Engineer: Which surface of the target does this nanobody cover?

The target is a bacterial glutaredoxin: MTDDSQARIAQLVKENEVLLFMKGTPLFPQCGFSSKAISILDHLGVDYGTVDVLQDQGIRQGIKQFSDWPTIPQLYVKGEFVGGSDIMMEMYEAGELHTLFAKGAAA

The starting nanobody is: EVQLVESGGGLVQPGRSLTLSCAASGFTVSLYAMGWYRQAPGKQRELVAAIRGGRFEYADSVKGRFTISRDNAKNSIYLQMNSLRPEDTALYYCAAANSSNVTRLYWGQGTQVTVSS

The predicted pose of the binder on its target:
């Protein structure tokens, strides 16, 4: 049985080149991990969208299944799951995230 | 077309005050989350203050010194910066976040604030 949330998430990540599922919004993050993730993206100057999982419990639970990743936030680039806040910070500190976005997201 | 235009930056002495303005067009400021970010040379861009409805957020480093406000009649937000310190030196950006199921940020061009003797 295909979960309706899975189809909705697939469409969201397809339609948005850089998409962050987070708790809260960029100006009003509701979790320190989500706040850290948007700070990284804002610093890099990436054009990104966000989905506030606190406004949609189907998405909140479904995104964990979709990526097989237990936590929020979750970053997607060209439909591919990249990681959560810890992975984003590690990649940022290593210069890998900047390189990923400078190349227009790895093909 | 969403546009954000900052003004009010300049050179000021430590301990003095400065007011930044951000005029918005293409949307109604009361319906968006609005805020101020800053970026010093060689540092990450950081959120300074945000407003949505009656809710406010401030970075710990500016609490008690900076105040964000909104003037709906002028479709503008402001940042009152008191007790300025050299570490407040940065390019200050106005930002707006739309209200939708996918939220995006819009940015102004920035206004420079320099705090130095």

Analyst: It covers the target loop carrying P26, L27 and F28, the stretch from D47 to T50 that runs into a strand, nearby N16, and the helix residues D42 and H43. Numbering is sequential along each chain, with no antibody scheme. Structures and outcomes alike are computed rather than measured, each effect reflecting how a prediction rates the interface.

Engineer: What does A33F + R55V do? A33 in CDR1 sits against target L27 and F28, and R55 in CDR2 against F28.

Analyst: It is predicted to be very damaging, and no reliable binding arrangement emerges. Phenylalanine may crowd the target loop, but either mutation could be responsible.

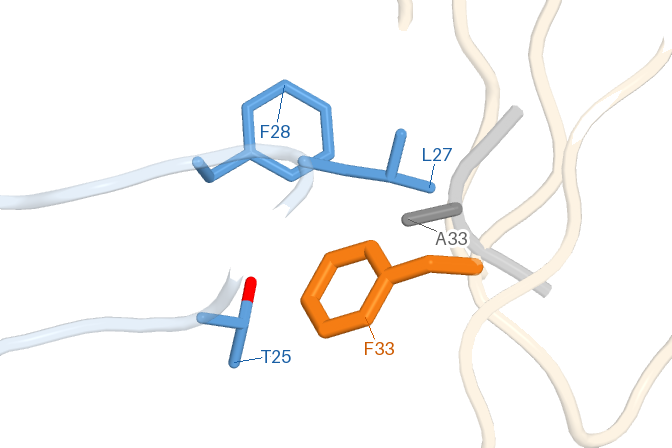
A33F near target T25, L27 and F28, with the old side chain gray, the new one orange and target residues blue. Dashes in these pictures mark polar contacts in a single prediction; the text goes by what most predictions agree on, which may be fewer bonds.

Engineer: And G35I + L105M? G35 in CDR1 grazes target L27, while L105 in CDR3 rests on P26 and L27.

Analyst: This mutant is predicted to bind far more weakly, and its placement is uncertain. Possibly a branched side chain cannot fit where glycine sits.

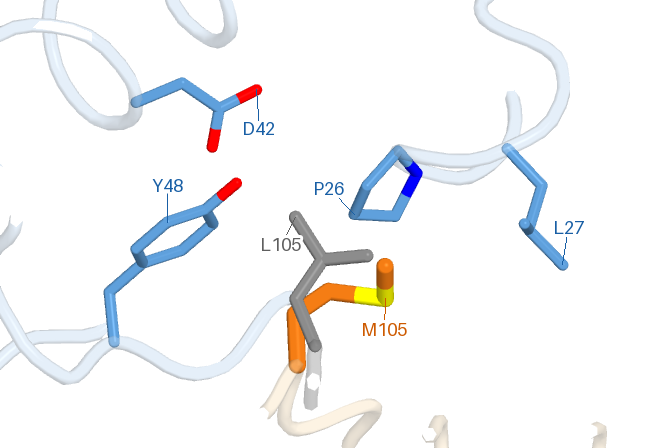
L105M beside target P26, L27, D42 and Y48.

Engineer: A33K + V102I changes the alanine on target L27 and F28, and the CDR3 valine on target G49.

Analyst: The pair is predicted to be severely harmful, with no dependable contacts to inspect. A long, charged lysine may suit those hydrophobic neighbours poorly.

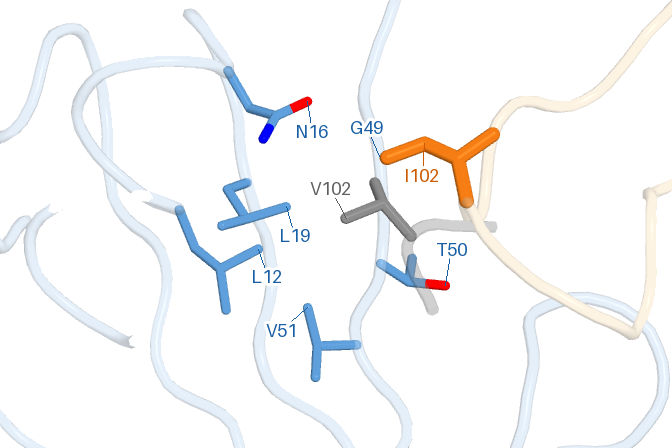
V102I laid onto the earlier design's pose, near target N16, L19 and G49.

Engineer: What about F56D + V102Y? F56 in CDR2 only brushes target F28, and V102 lies on target G49.

Analyst: Much weaker binding is predicted, without a settled pose. Losing an aromatic ring could disturb CDR2, or tyrosine could be too large beside the target strand.

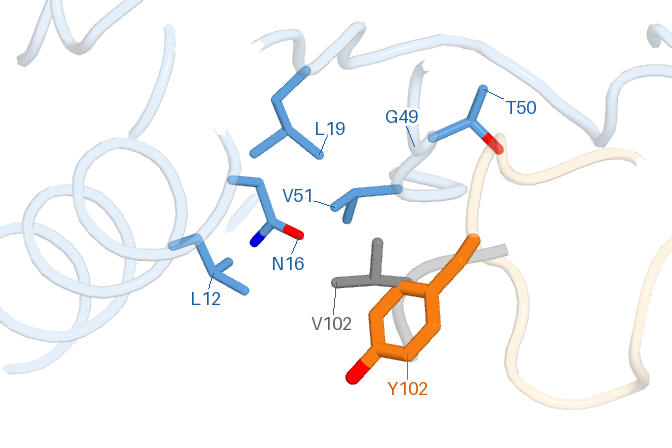
V102Y laid onto the earlier design's pose, near target L12, N16 and G49.

Engineer: In I51W + L105Y, the CDR2 isoleucine hardly reaches target F28, and the leucine meets target P26 and L27.

Analyst: That is predicted to be highly damaging. The complex is too uncertain to show why, though both mutations add bulk. The starting design remains the reference, the best so far.

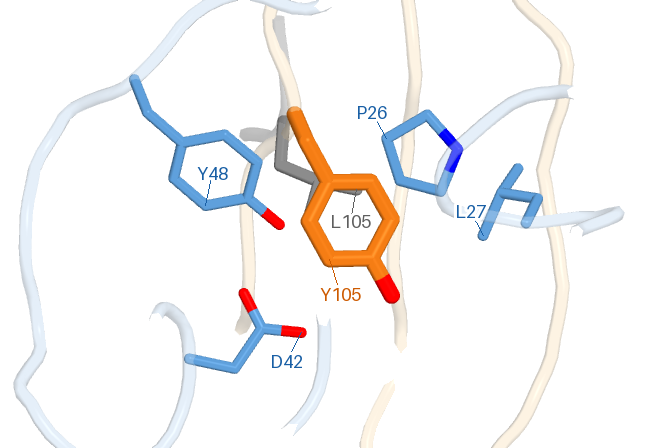
L105Y with target P26, L27, D42 and Y48.

Engineer: How does R55S + E57D fare? Both original CDR2 residues lean on target F28.

Analyst: It is predicted to bind more tightly and becomes the reference. Both shorter side chains only skim F28, so their contacts do not explain the gain.

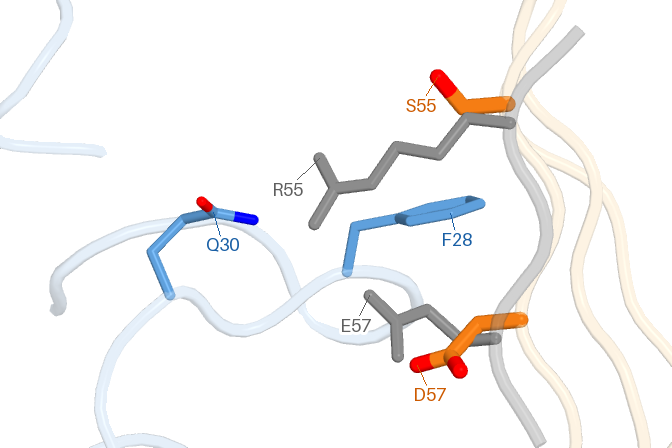
R55S + E57D beside target F28 and Q30.

Engineer: Then R52F + V102T? In this reference, R52 in CDR2 hydrogen-bonds to target T25 and lies against F28, while V102 covers target G49.

Analyst: It is predicted to be very harmful, and no trustworthy pose results. Phenylalanine cannot supply arginine's hydrogen bond, and threonine makes the valine site more polar; either might matter.

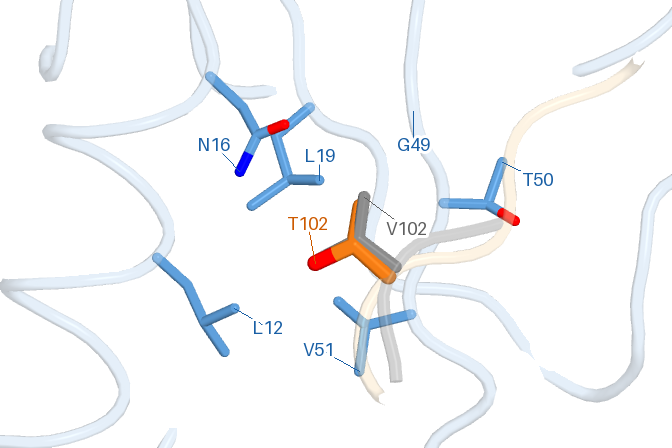
V102T among target N16, L19 and G49.

Engineer: A50W + R52V replaces that same arginine and a CDR2 alanine touching target L27 and F28.

Analyst: Binding is predicted to be far weaker, with the nanobody's position unresolved. Tryptophan probably needs more room than the alanine site offers, and valine has no polar tip for target T25.

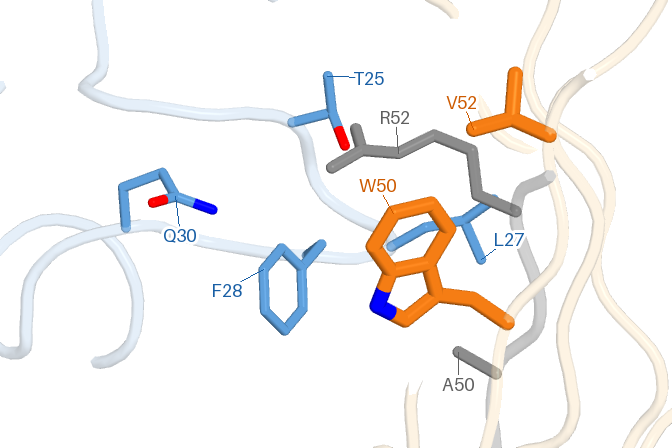
A50W + R52V near target T25, L27 and F28.

Engineer: What happens with A97Y + N101Y in CDR3? A97 lightly touches target L27, and N101 grazes target T50 and V51.

Analyst: It is predicted to be strongly damaging. Y97 meets target T25 and L27, hydrogen-bonding to T25, and Y101 meets target L12, V51 and D56, hydrogen-bonding to D56. However, binder A33 and L47 lose their packing against L27, which suggests that Y97 disturbs how that leucine is seated.

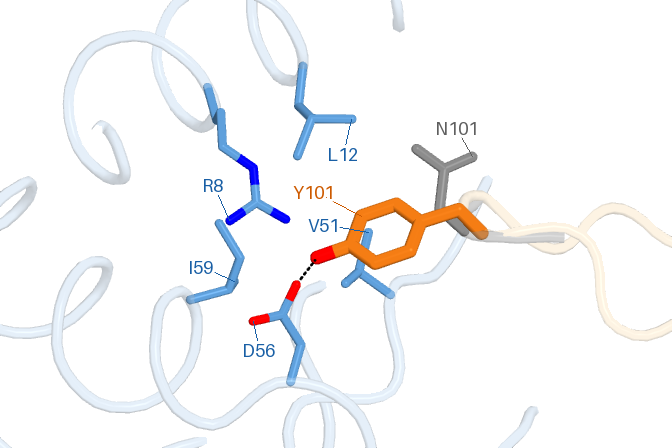
N101Y with target R8, L12, V51, D56 and I59.

Engineer: And S55D + T103I? S55 skims target F28, while T103 in CDR3 contacts target P26 and shares a backbone hydrogen bond with T50.

Analyst: This is predicted to be tolerated, with essentially no change, so the reference stays. D55 remains marginal, and I103 contacts target T25 and P26 while keeping the pairing with T50. A bond between backbones can plausibly survive a swap between similarly branched side chains.

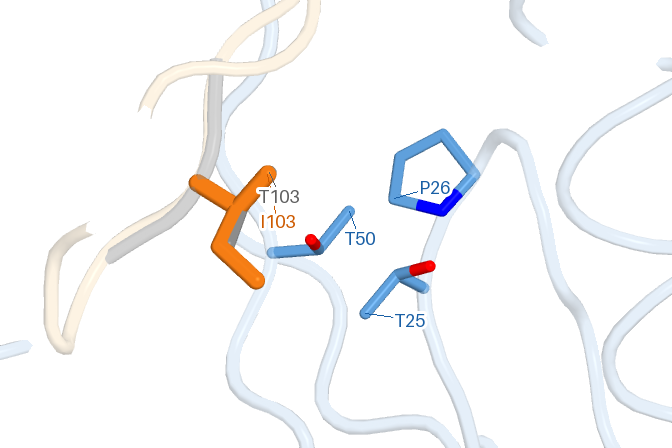
T103I beside target T25, P26 and T50.

Engineer: What about A33T + R104T? A33 touches target L27 and F28. R104 in CDR3 forms a salt bridge with target D47, hydrogen-bonds to N16 and lies along Y48 and G49.

Analyst: The mutant is predicted to bind much more weakly and has no reliable pose. Threonine lacks arginine's reach and charge, a likely cost, though A33T may contribute.

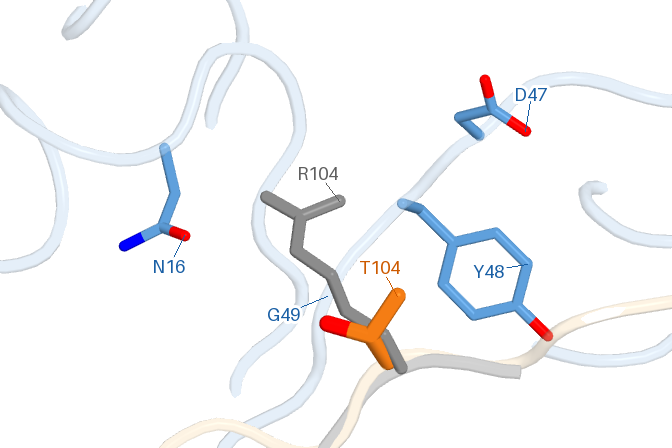
R104T near target N16, D47, Y48 and G49.

Engineer: R52F + R104V exchanges two arginines, one on target T25 and F28, the other on N16 and D47 through G49.

Analyst: That is predicted to be severely harmful. F52 keeps target F28 but loses the T25 bond, and V104 scarcely reaches target Y48 and G49. Binder V102 picks up target L19, apparently too little to offset the missing polar contacts.

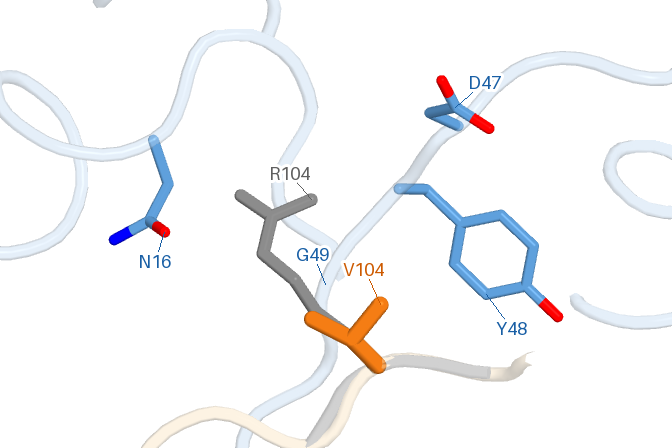
R104V with target N16, D47, Y48 and G49.

Engineer: And R52Y + R104H, at those same two arginines?

Analyst: Far weaker binding is predicted here too. Y52 touches target F28 without bonding to T25. H104 hydrogen-bonds to target N16 and the Y48 backbone and contacts G49, but the D47 salt bridge is gone. Hydrogen bonds alone may not replace that charge pairing, although position 52 could share the blame.

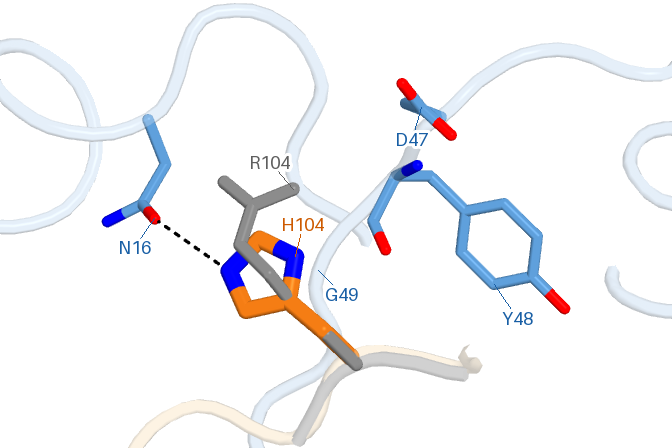
R104H beside target N16, D47, Y48 and G49.

Engineer: How about N101P + V102K? The asparagine brushes target T50 and V51, and the valine sits on G49.

Analyst: It is predicted to be very damaging, leaving no credible arrangement. Proline may distort CDR3 near its backbone pairing, or lysine may fit poorly against the target strand.

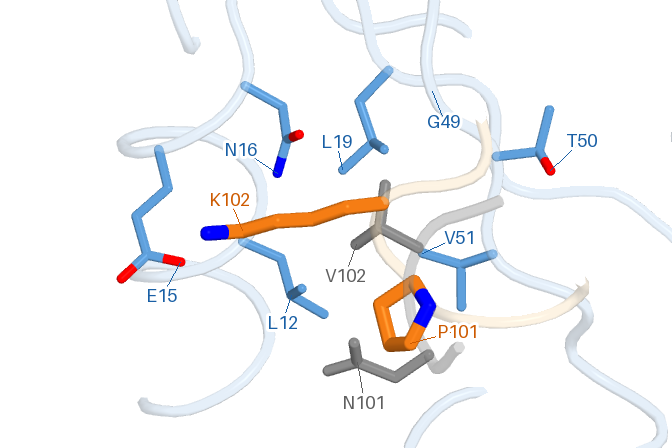
N101P + V102K near target L12, E15, N16 and G49 through V51.

Engineer: S55R + T103Y alters the serine at the edge of target F28 and the threonine on target P26 and T50.

Analyst: This mutant is predicted to bind far more weakly. R55 only grazes F28. Y103 keeps the T50 backbone bond, touches target T25 and hydrogen-bonds to target Q55, but leaves P26. Its ring may be too large to sit where threonine or isoleucine does.

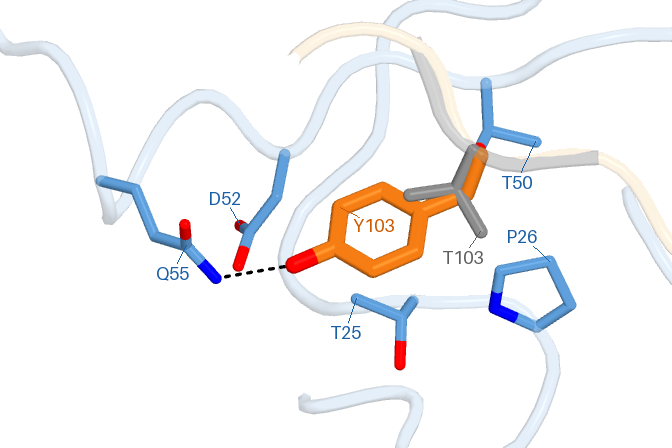
T103Y among target T25, P26, T50 and Q55.

Engineer: What does S55R + N101Y give? S55 has slight contact with target F28, and N101 with target T50 and V51.

Analyst: It is predicted to be advantageous and becomes the reference. R55 rests on F28 again, while Y101 packs against target L12, V51 and D56 and hydrogen-bonds to D56. The ring and hydroxyl plausibly extend the interface over this partly hydrophobic, partly polar patch. That casts suspicion on A97Y in the earlier pairing, though no mutation is isolated.

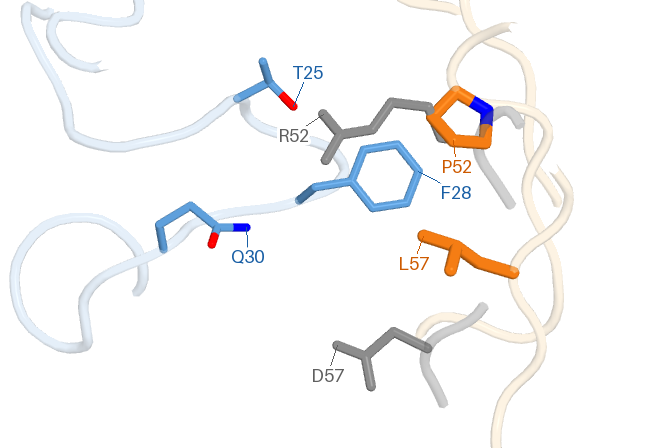
R52P + D57L near target T25, F28 and Q30.

Engineer: One mutant comes just before S55R + N101Y in the series, and is compared with the previous reference: R52P + D57L. There, R52 bonds to target T25 and lies on F28, which binder D57 only skims.

Analyst: It is predicted to be highly harmful and is not carried forward. Both new residues touch F28, binder Y37 bonds to the target L27 backbone, and V102 reaches target L19. But the T25 bond disappears, and binder A33, L47 and A50 all lose their packing on L27, suggesting a shifted target loop. The design with S55R + N101Y is the one we continue from.

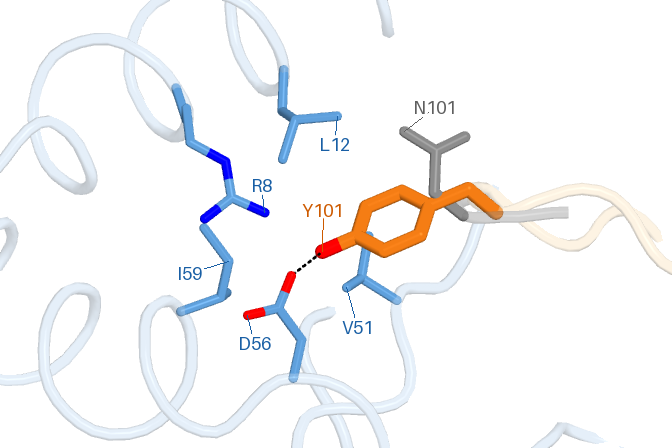
N101Y beside target R8, L12, V51, D56 and I59.

Engineer: And Y32W + A33D in CDR1? Y32 has no persistent target contact, and A33 sits on target L27 and F28.

Analyst: The pair is predicted to be helpful and becomes the reference. W32 still makes no lasting contact, D33 keeps both of alanine's partners, and R52 regains a hydrogen bond to target T25 that the preceding reference lacks. Aspartate might help orient that arginine, but the contacts do not establish a cause.

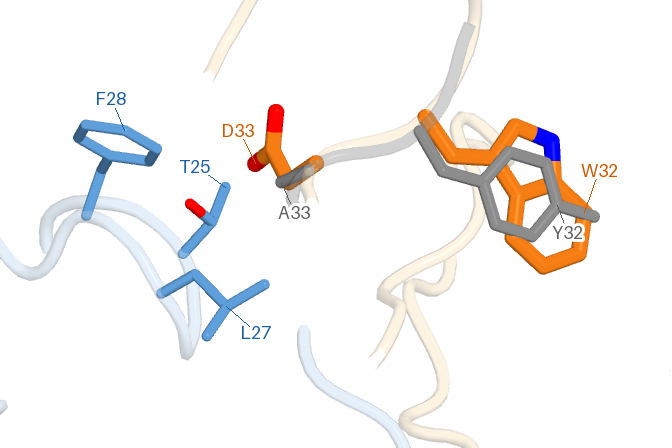
Y32W + A33D with target T25, L27 and F28.

Engineer: Which design ranks highest overall?

Analyst: The one carrying Y32W + A33D + E57D + N101Y, with position 55 back to arginine. It is predicted to bind far more tightly than the start, with a confidently modelled interface.

Its sequence is: EVQLVESGGGLVQPGRSLTLSCAASGFTVSLWDMGWYRQAPGKQRELVAAIRGGRFDYADSVKGRFTISRDNAKNSIYLQMNSLRPEDTALYYCAAANSSYVTRLYWGQGTQVTVSS

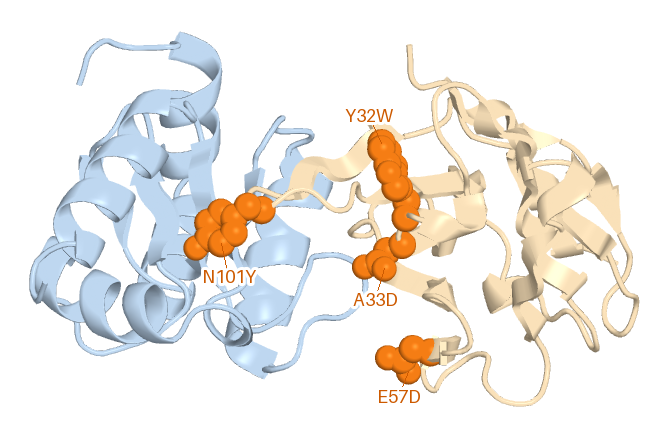
The whole final complex, with the target pale blue, the binder pale orange and side chains that differ from the start as orange spheres.

Engineer: So what does this target want from a binder?

Analyst: The predictions favor a close fit around target L27 and F28. Binder Y37, L47 and L105, with small alanines at 50 and 97, surround the leucine. R52, R55 and D57 meet the phenylalanine, D33 touches both, and R52 also bonds to target T25. Framework Q44 and W107 cover target H43 and D42.

Along the target strand, they favor tyrosine at binder position 101, compact valine at 102, threonine or isoleucine at 103 with its backbone paired to target T50, and arginine at 104 to reach target D47 and N16.

They argue against replacing binder R52 or R104, and against large aromatic residues at 33, 50, 97 or 103. Because the mutations come in pairs, these individual preferences are inferences. Added contacts appear to pay only when target L27 stays seated and the existing polar bonds survive.